Mutating a nanobody against a Flavobacterium TonB domain protein

The target was a TonB C-terminal domain-containing protein from Flavobacterium, possibly just one domain of it. The site in question took in a helical stretch, the loop after it and a strand at the end of the chain.

Target sequence: MKKFVVLVLGLLFANLGFSKNEINQVEAPLQYNAVEVKPLFPGGMGEFMMFVMKNYQAPENEEGEVLTGTIHVSIIIDKEGNVTNVQILRDLGNAGKEVKRVLAKCPKWTPGRNKGENVAVEYNFPITIK

The binder was a nanobody (VHH) that started as: EVQLVESGGGLVQPGGSLTLSCAASGFTFRKYLFAWYRQAPGKKRELVAGIRRRILILYMDSVKGRFTISRDNAKNSVYLQMNSLRAEDTAVYYCARLRAGRGEGGGPDHWGQGTLVTVSS

Co-folded model of the target and the binder:
Amino acid sequence: MKKFVVLVLGLLFANLGFSKNEINQVEAPLQYNAVEVKPLFPGGMGEFMMFVMKNYQAPENEEGEVLTGTIHVSIIIDKEGNVTNVQILRDLGNAGKEVKRVLAKCPKWTPGRNKGENVAVEYNFPITIK
Amino acid sequence: EVQLVESGGGLVQPGGSLTLSCAASGFTFRKYLFAWYRQAPGKKRELVAGIRRRILILYMDSVKGRFTISRDNAKNSVYLQMNSLRAEDTAVYYCARLRAGRGEGGGPDHWGQGTLVTVSS
């Protein structure tokens, strides 16, 4: 490589290598079913389901009807136990907006652990509306 | 007076099926949420599935794809269809009533007396 290109690559490699390591370790959440110690909602995952069910207010369409189907939701429970990155993977009308409102009220969870360390965990779950 | 009466429990072989019923009376059924809980010997009572009026159905991961909760507002009844039963599903199953609402507190405000499900070869 030319000297200028080597210098630029050296600087980019140093920055990218340093940032890449941190990003890969921090931004790569484990899947819920693959983590050694699963994150836990206060009182257990049953309490999480009840929290969602009790707080959810189904939106109606303009004709006063509630749409039926399944909302697919993804959340990240980070290393501090905070619910972050709430994503609606498959929405049902405007129901995903209501799901995000409810999940914004989540208390802090007990974080997941892997090899003795707190880790970020992605948890995917469906909400079925009949 | 508020009553929840479970029925349909019994002895079944692994891989079998049962339908549990919960007959509700003494309140306006349509206004409430319902859930099935279970308690295995020596364990804490745990949620199995919940249903809100027309809309929200949630399952614990351990029963997802095998159990189906439903409700019939005309019959004031809640059901739990249990398929592909395993020994680990052996428990007393309870129907529970919950109020819809906001806040951190408030598990079930009424419980049935339970129905025993035994999964054994």

Residues are numbered sequentially along each chain, without an antibody numbering scheme. All structures and binding outcomes here were computed, and none was measured. The starting nanobody could not be placed on the target with confidence, so it offered no contacts for comparison.

The first step, Arg52Asn in CDR2, gave a binder predicted to be roughly equivalent to the start. The shorter, neutral asparagine only grazed target Met53 and Tyr56, apparently too little to matter, and the mutation was not kept.

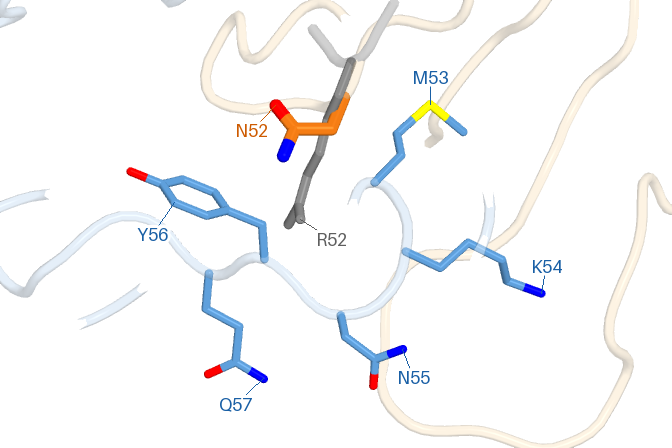
Arg52Asn near target Met53, Lys54 and Tyr56, with the old side chain in gray, the new one in orange and target residues in blue. These views use one predicted model apiece and draw its polar contacts as dashes; the discussion ignores those that don't recur across predictions.

The binder bearing Ala35Asp in CDR1 was predicted to engage the target less tightly than the start. Neither had a reliable pose, so contacts could not explain the drop. A charge may have been hard to accommodate in place of a small nonpolar side chain. Alanine stayed.

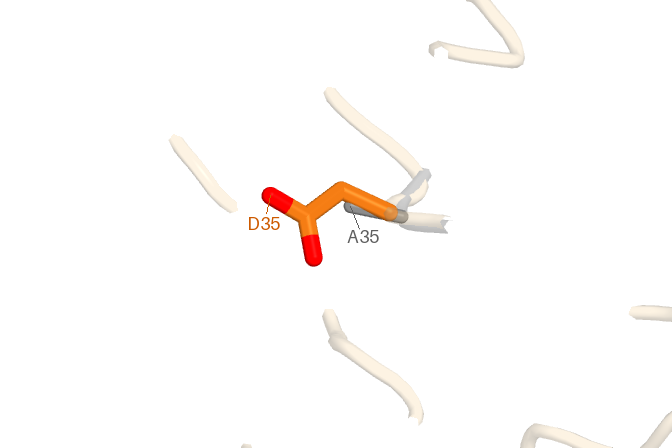
Ala35Asp, with the old binder laid onto the new pose and no target residue close enough to draw.

Next came Leu33Phe in CDR1, Leu58His in CDR2 and Gly106Leu in CDR3 together, and versus the start, this variant was computed to bind more weakly. It added bulk at 33 and 106 and polarity at 58, but its placement remained uncertain. No single mutation could be blamed, and all were dropped.

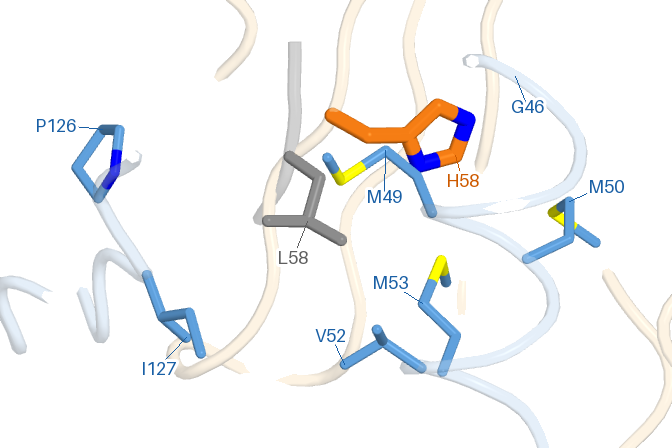
Leu58His with target Met49, Val52, Met53 and Ile127 among the surrounding residues.

Gly101Glu in CDR3 brought essentially no predicted change from the start. The glutamate put a negative charge where there had been no side chain, but found no consistent partner on the target. Glycine was retained.

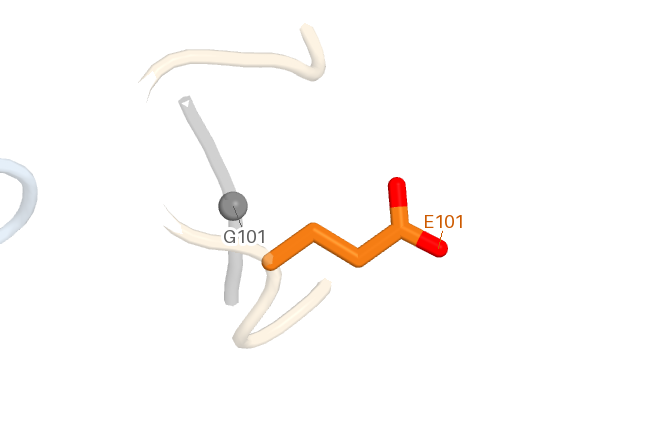
Gly101Glu, with the old binder superimposed on the new pose and no target residue near enough to show.

Relative to the start, Arg99Tyr in CDR3 made an about equally good binder in the prediction. Trading a positive charge for an aromatic ring left the binding geometry unresolved, and the start remained the best design so far.

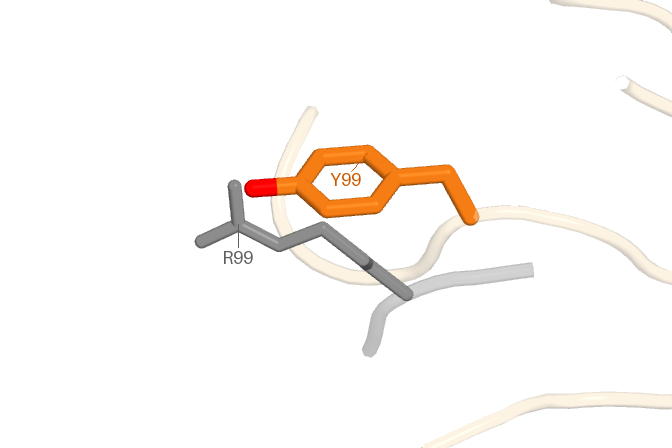
Arg99Tyr, with no target residue within drawing range.

With Arg52Met and Leu56Ile in CDR2 plus Gly103Ser in CDR3, the binder was expected to hold the target less tightly than the start. The set removed a charge, moved a side-chain branch and replaced a flexible glycine. No dependable pose emerged to show which mattered, and none was carried forward.

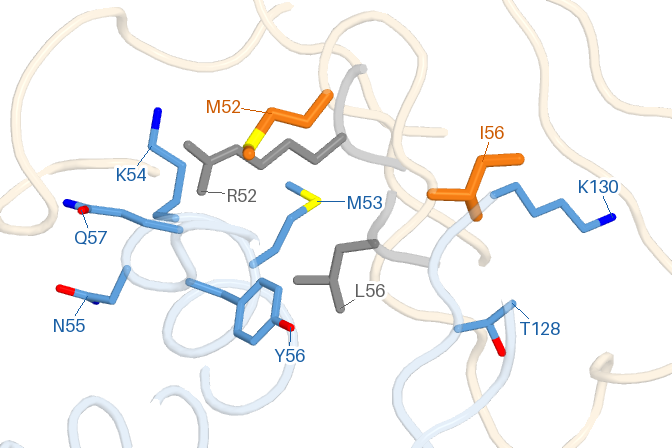
Leu56Ile and Arg52Met beside target Met53 through Gln57, Thr128 and Lys130.

Then came Leu33Ile in CDR1 with Arg52Asn and Ile55Arg in CDR2, and this variant was predicted to bind far more tightly than the start. A defined interface now appeared. Binder Ile33 rested against target Lys54, while binder Asn52 just brushed target Met53 and Tyr56. Binder Arg55 lay against target Lys130, and their backbones formed a hydrogen bond.

Lysine has a long hydrocarbon stem, which can suit an isoleucine, and a backbone hydrogen bond can join even two positively charged residues. Arg52Asn alone had been neutral, so the gain presumably needed at least one of the other mutations, but the credit could not be divided further. All three were kept in the new best design so far.

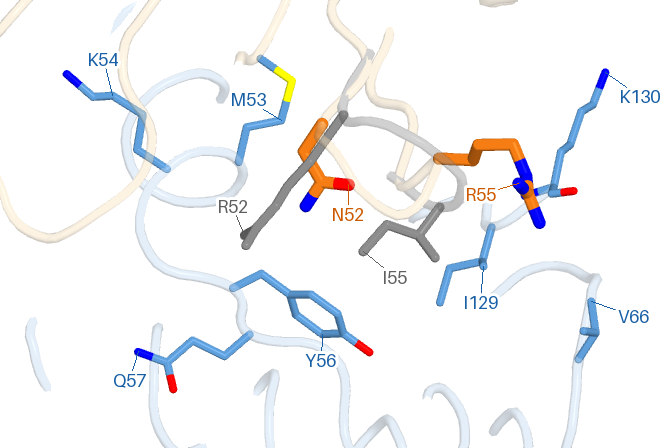
Ile55Arg and Arg52Asn with target residues including Met53, Tyr56, Ile129 and Lys130.

On that background, Ile33Tyr was a predicted regression. Tyrosine leaned on target Lys54 as isoleucine had, but binder Gly101 in CDR3 lost its hydrogen bond to that lysine's backbone. The larger ring may have disturbed how the neighboring loop met the target, so Ile33 stayed.

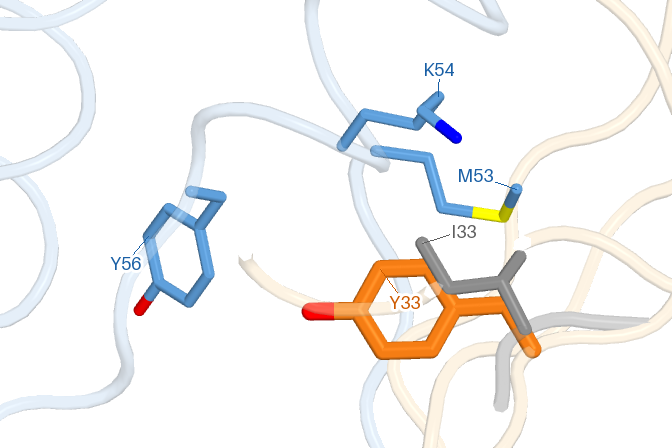
Ile33Tyr next to target Met53, Lys54 and Tyr56.

Relative to the best design so far, Leu58Met in CDR2 made a better predicted binder. Leucine had sat against target Met49, Val52, Met53 and Ile127, a hydrophobic patch spanning helix and strand. Methionine kept those contacts and also reached target Phe125, while binder Met60 in the framework picked up target Met49. An unbranched, flexible side chain probably fitted further into the patch while staying nonpolar. Met58 was carried forward.

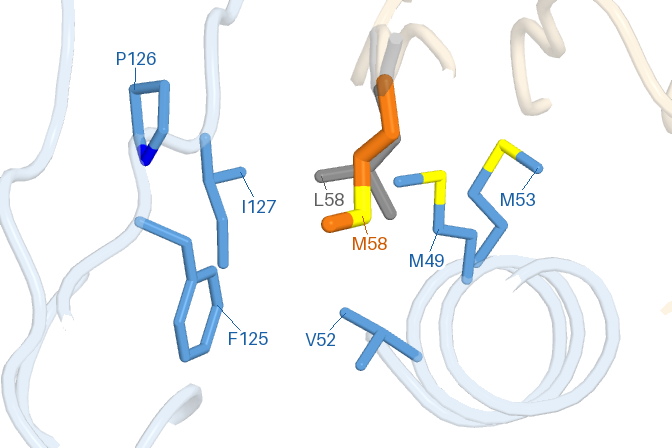
Leu58Met among target Met49, Val52, Met53, Phe125 and Ile127.

The binder bearing Ile33Met was modelled as engaging the target about as tightly as the best design so far. Methionine touched target Met53 as well as Lys54, and binder Leu56 also gained contact with Met53, but binder Met60 lost target Gly46. Binder Gly101 still hydrogen-bonded to Lys54, though no longer backbone to backbone. Gains and losses seemed to cancel, and isoleucine was retained.

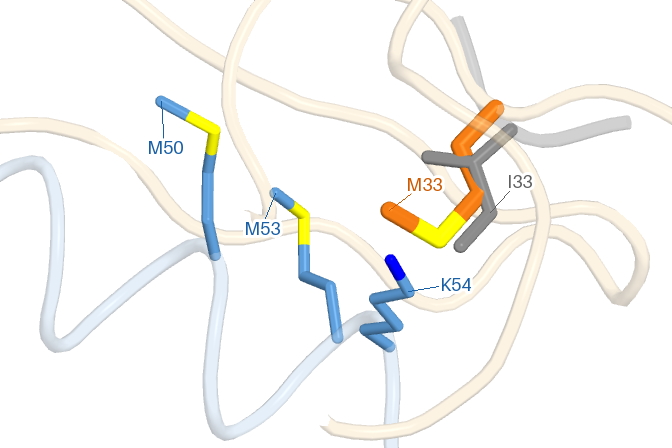
Ile33Met alongside target Met50, Met53 and Lys54.

As for Ile57Tyr in CDR2 versus the best design so far, the variant was predicted to bind far more weakly. Locally little changed, since both residues made a backbone-to-backbone hydrogen bond with target Thr128 and lay against Thr128 and Lys130. The losses were nearby. Binder Asn52, which by then nestled against target Met53 and hydrogen-bonded to its backbone, lost both interactions, and binder Met58 came away from target Ile127. The bulky ring may have shifted the seating of CDR2, which shows why a mutation's neighbors are worth checking. Ile57 stayed.

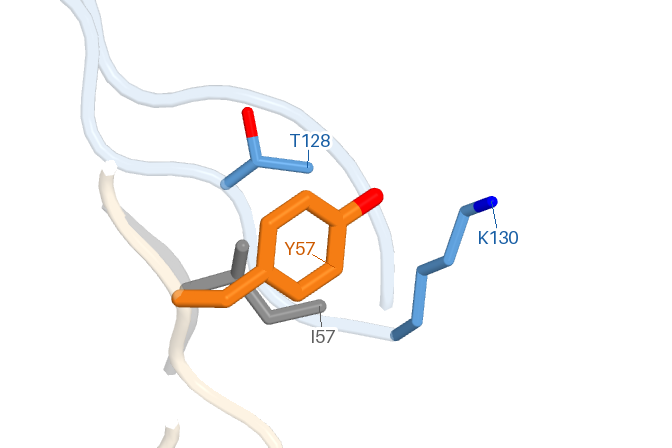
Ile57Tyr beside target Thr128 and Lys130.

Gly106His in CDR3 amounted to no real predicted change from the best design so far. Either residue hydrogen-bonded to target Lys54 through its own backbone, so the added imidazole apparently contributed little. The mutation was not adopted.

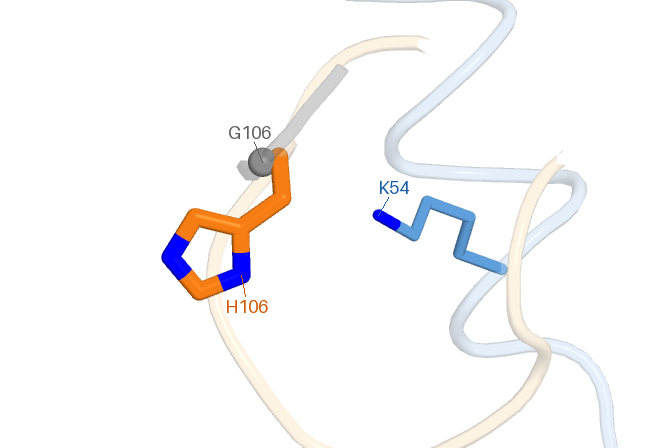
Gly106His near target Lys54.

Compared with the best design so far, Met58Tyr made a far poorer binder by prediction. Methionine had contacted target Met49, Val52, Met53, Phe125 and Ile127, whereas with tyrosine the complex could no longer be modelled confidently. A patch that accepted leucine and preferred methionine was probably ill suited to a rigid ring with a polar tip. Met58 was kept.

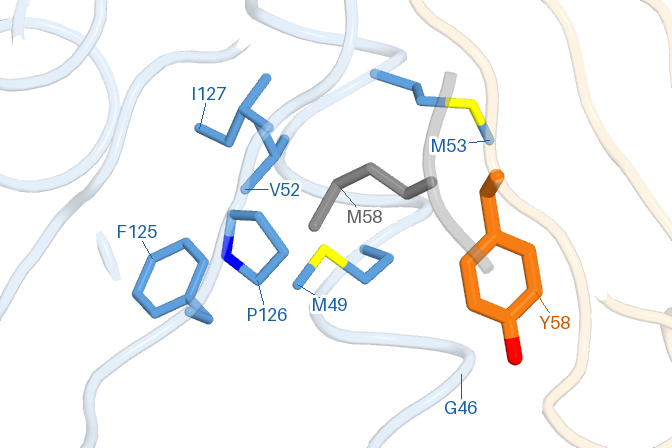
Met58Tyr with target Met49, Val52, Met53, Phe125 and Ile127 around it.

Carrying Asn52Ser and Ile57Tyr in CDR2 and Gly106Ala in CDR3, the binder was expected to engage the target far less tightly than the best design so far. The shorter serine lost asparagine's hydrogen bond to the backbone of target Met53 and hardly reached that residue, although binder Leu56 gained contact with it. Binder Tyr57 preserved the contacts with target Thr128 and Lys130, and binder Ala106 kept the backbone hydrogen bond to target Lys54. Ile57Tyr had been very costly alone and could have accounted for this result, so the effect of the other mutations remained unknown. The set was discarded.

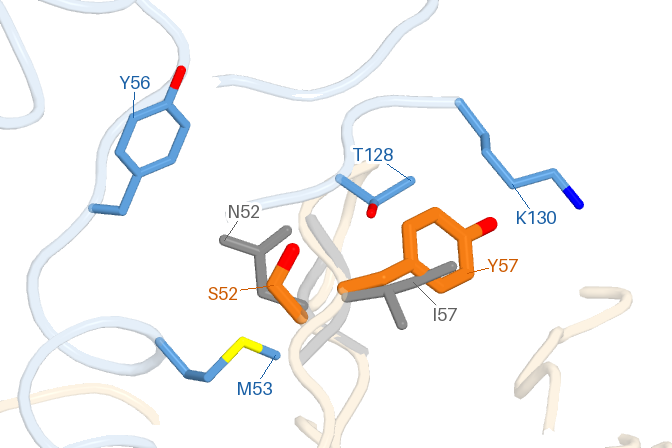
Ile57Tyr and Asn52Ser with target Met53, Tyr56, Thr128 and Lys130.

Set against the best design so far, the Arg54Tyr variant in CDR2 was computed to bind far more tightly. Arginine had touched target Ala58 and formed a salt bridge with target Glu60. Tyrosine gave up that bridge and lay along target Tyr56, Gln57 and Ala58. Exposed salt bridges often contribute little because water competes for both charges, so a broad ring covering the loop was plausibly the better trade. The mutation was kept.

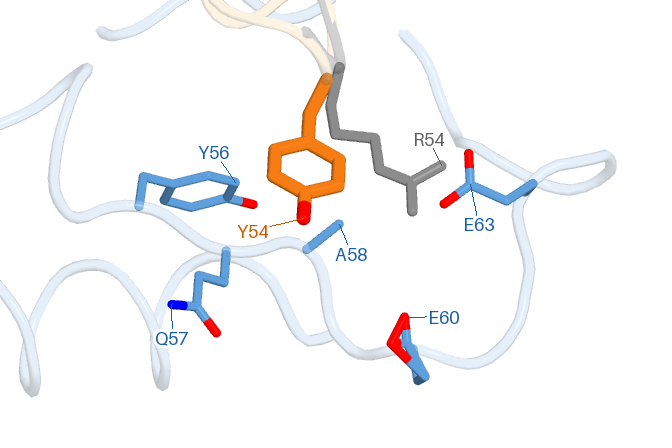
Arg54Tyr beside target Tyr56, Gln57, Ala58, Glu60 and Glu63.

The best design overall combined Leu33Ile, Arg52Asn, Arg54Tyr, Ile55Arg and Leu58Met. It had a confidently modelled interface and was predicted to bind far better than the start.

Final sequence: EVQLVESGGGLVQPGGSLTLSCAASGFTFRKYIFAWYRQAPGKKRELVAGINRYRLIMYMDSVKGRFTISRDNAKNSVYLQMNSLRAEDTAVYYCARLRAGRGEGGGPDHWGQGTLVTVSS

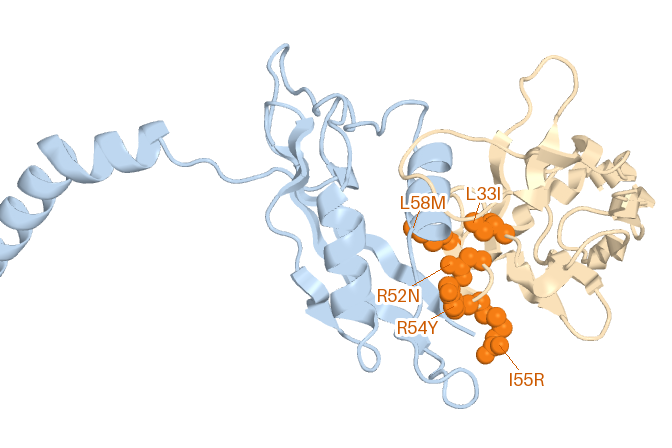
The whole final complex, with the target in pale blue, the binder in pale orange and side chains that differ from the start as orange spheres.

For this target, the predictions favored an interface carried mainly by CDR2. Binder position 58 did best with a flexible, nonpolar methionine, which in the final complex met target Met49, Val52, Phe125 and Ile127. Position 54 did best with tyrosine against the target loop. Binder Arg55 and Ile57 paired their backbones with target Lys130 and Thr128, binder Leu56 contacted target Tyr56, Ile127 and Ile129, and the amide of binder Asn52 reached the backbone of target Met53.

Around that core, framework Leu47 and Met60 of the binder covered the target's methionine-rich helix, with binder Ile33 and Leu98 adding nonpolar contacts around target Lys54. In CDR3, Gly101, Gly103 and Gly106 used their backbones to hydrogen-bond with target Lys54 or Asn55. The predictions tolerated methionine at 33 and histidine at 106 without rewarding either. They disfavored tyrosine at 33 and strongly disfavored it at 57 and 58, pointing to aliphatic side chains or methionine against the helix and strand, and an aromatic ring at 54 against the loop.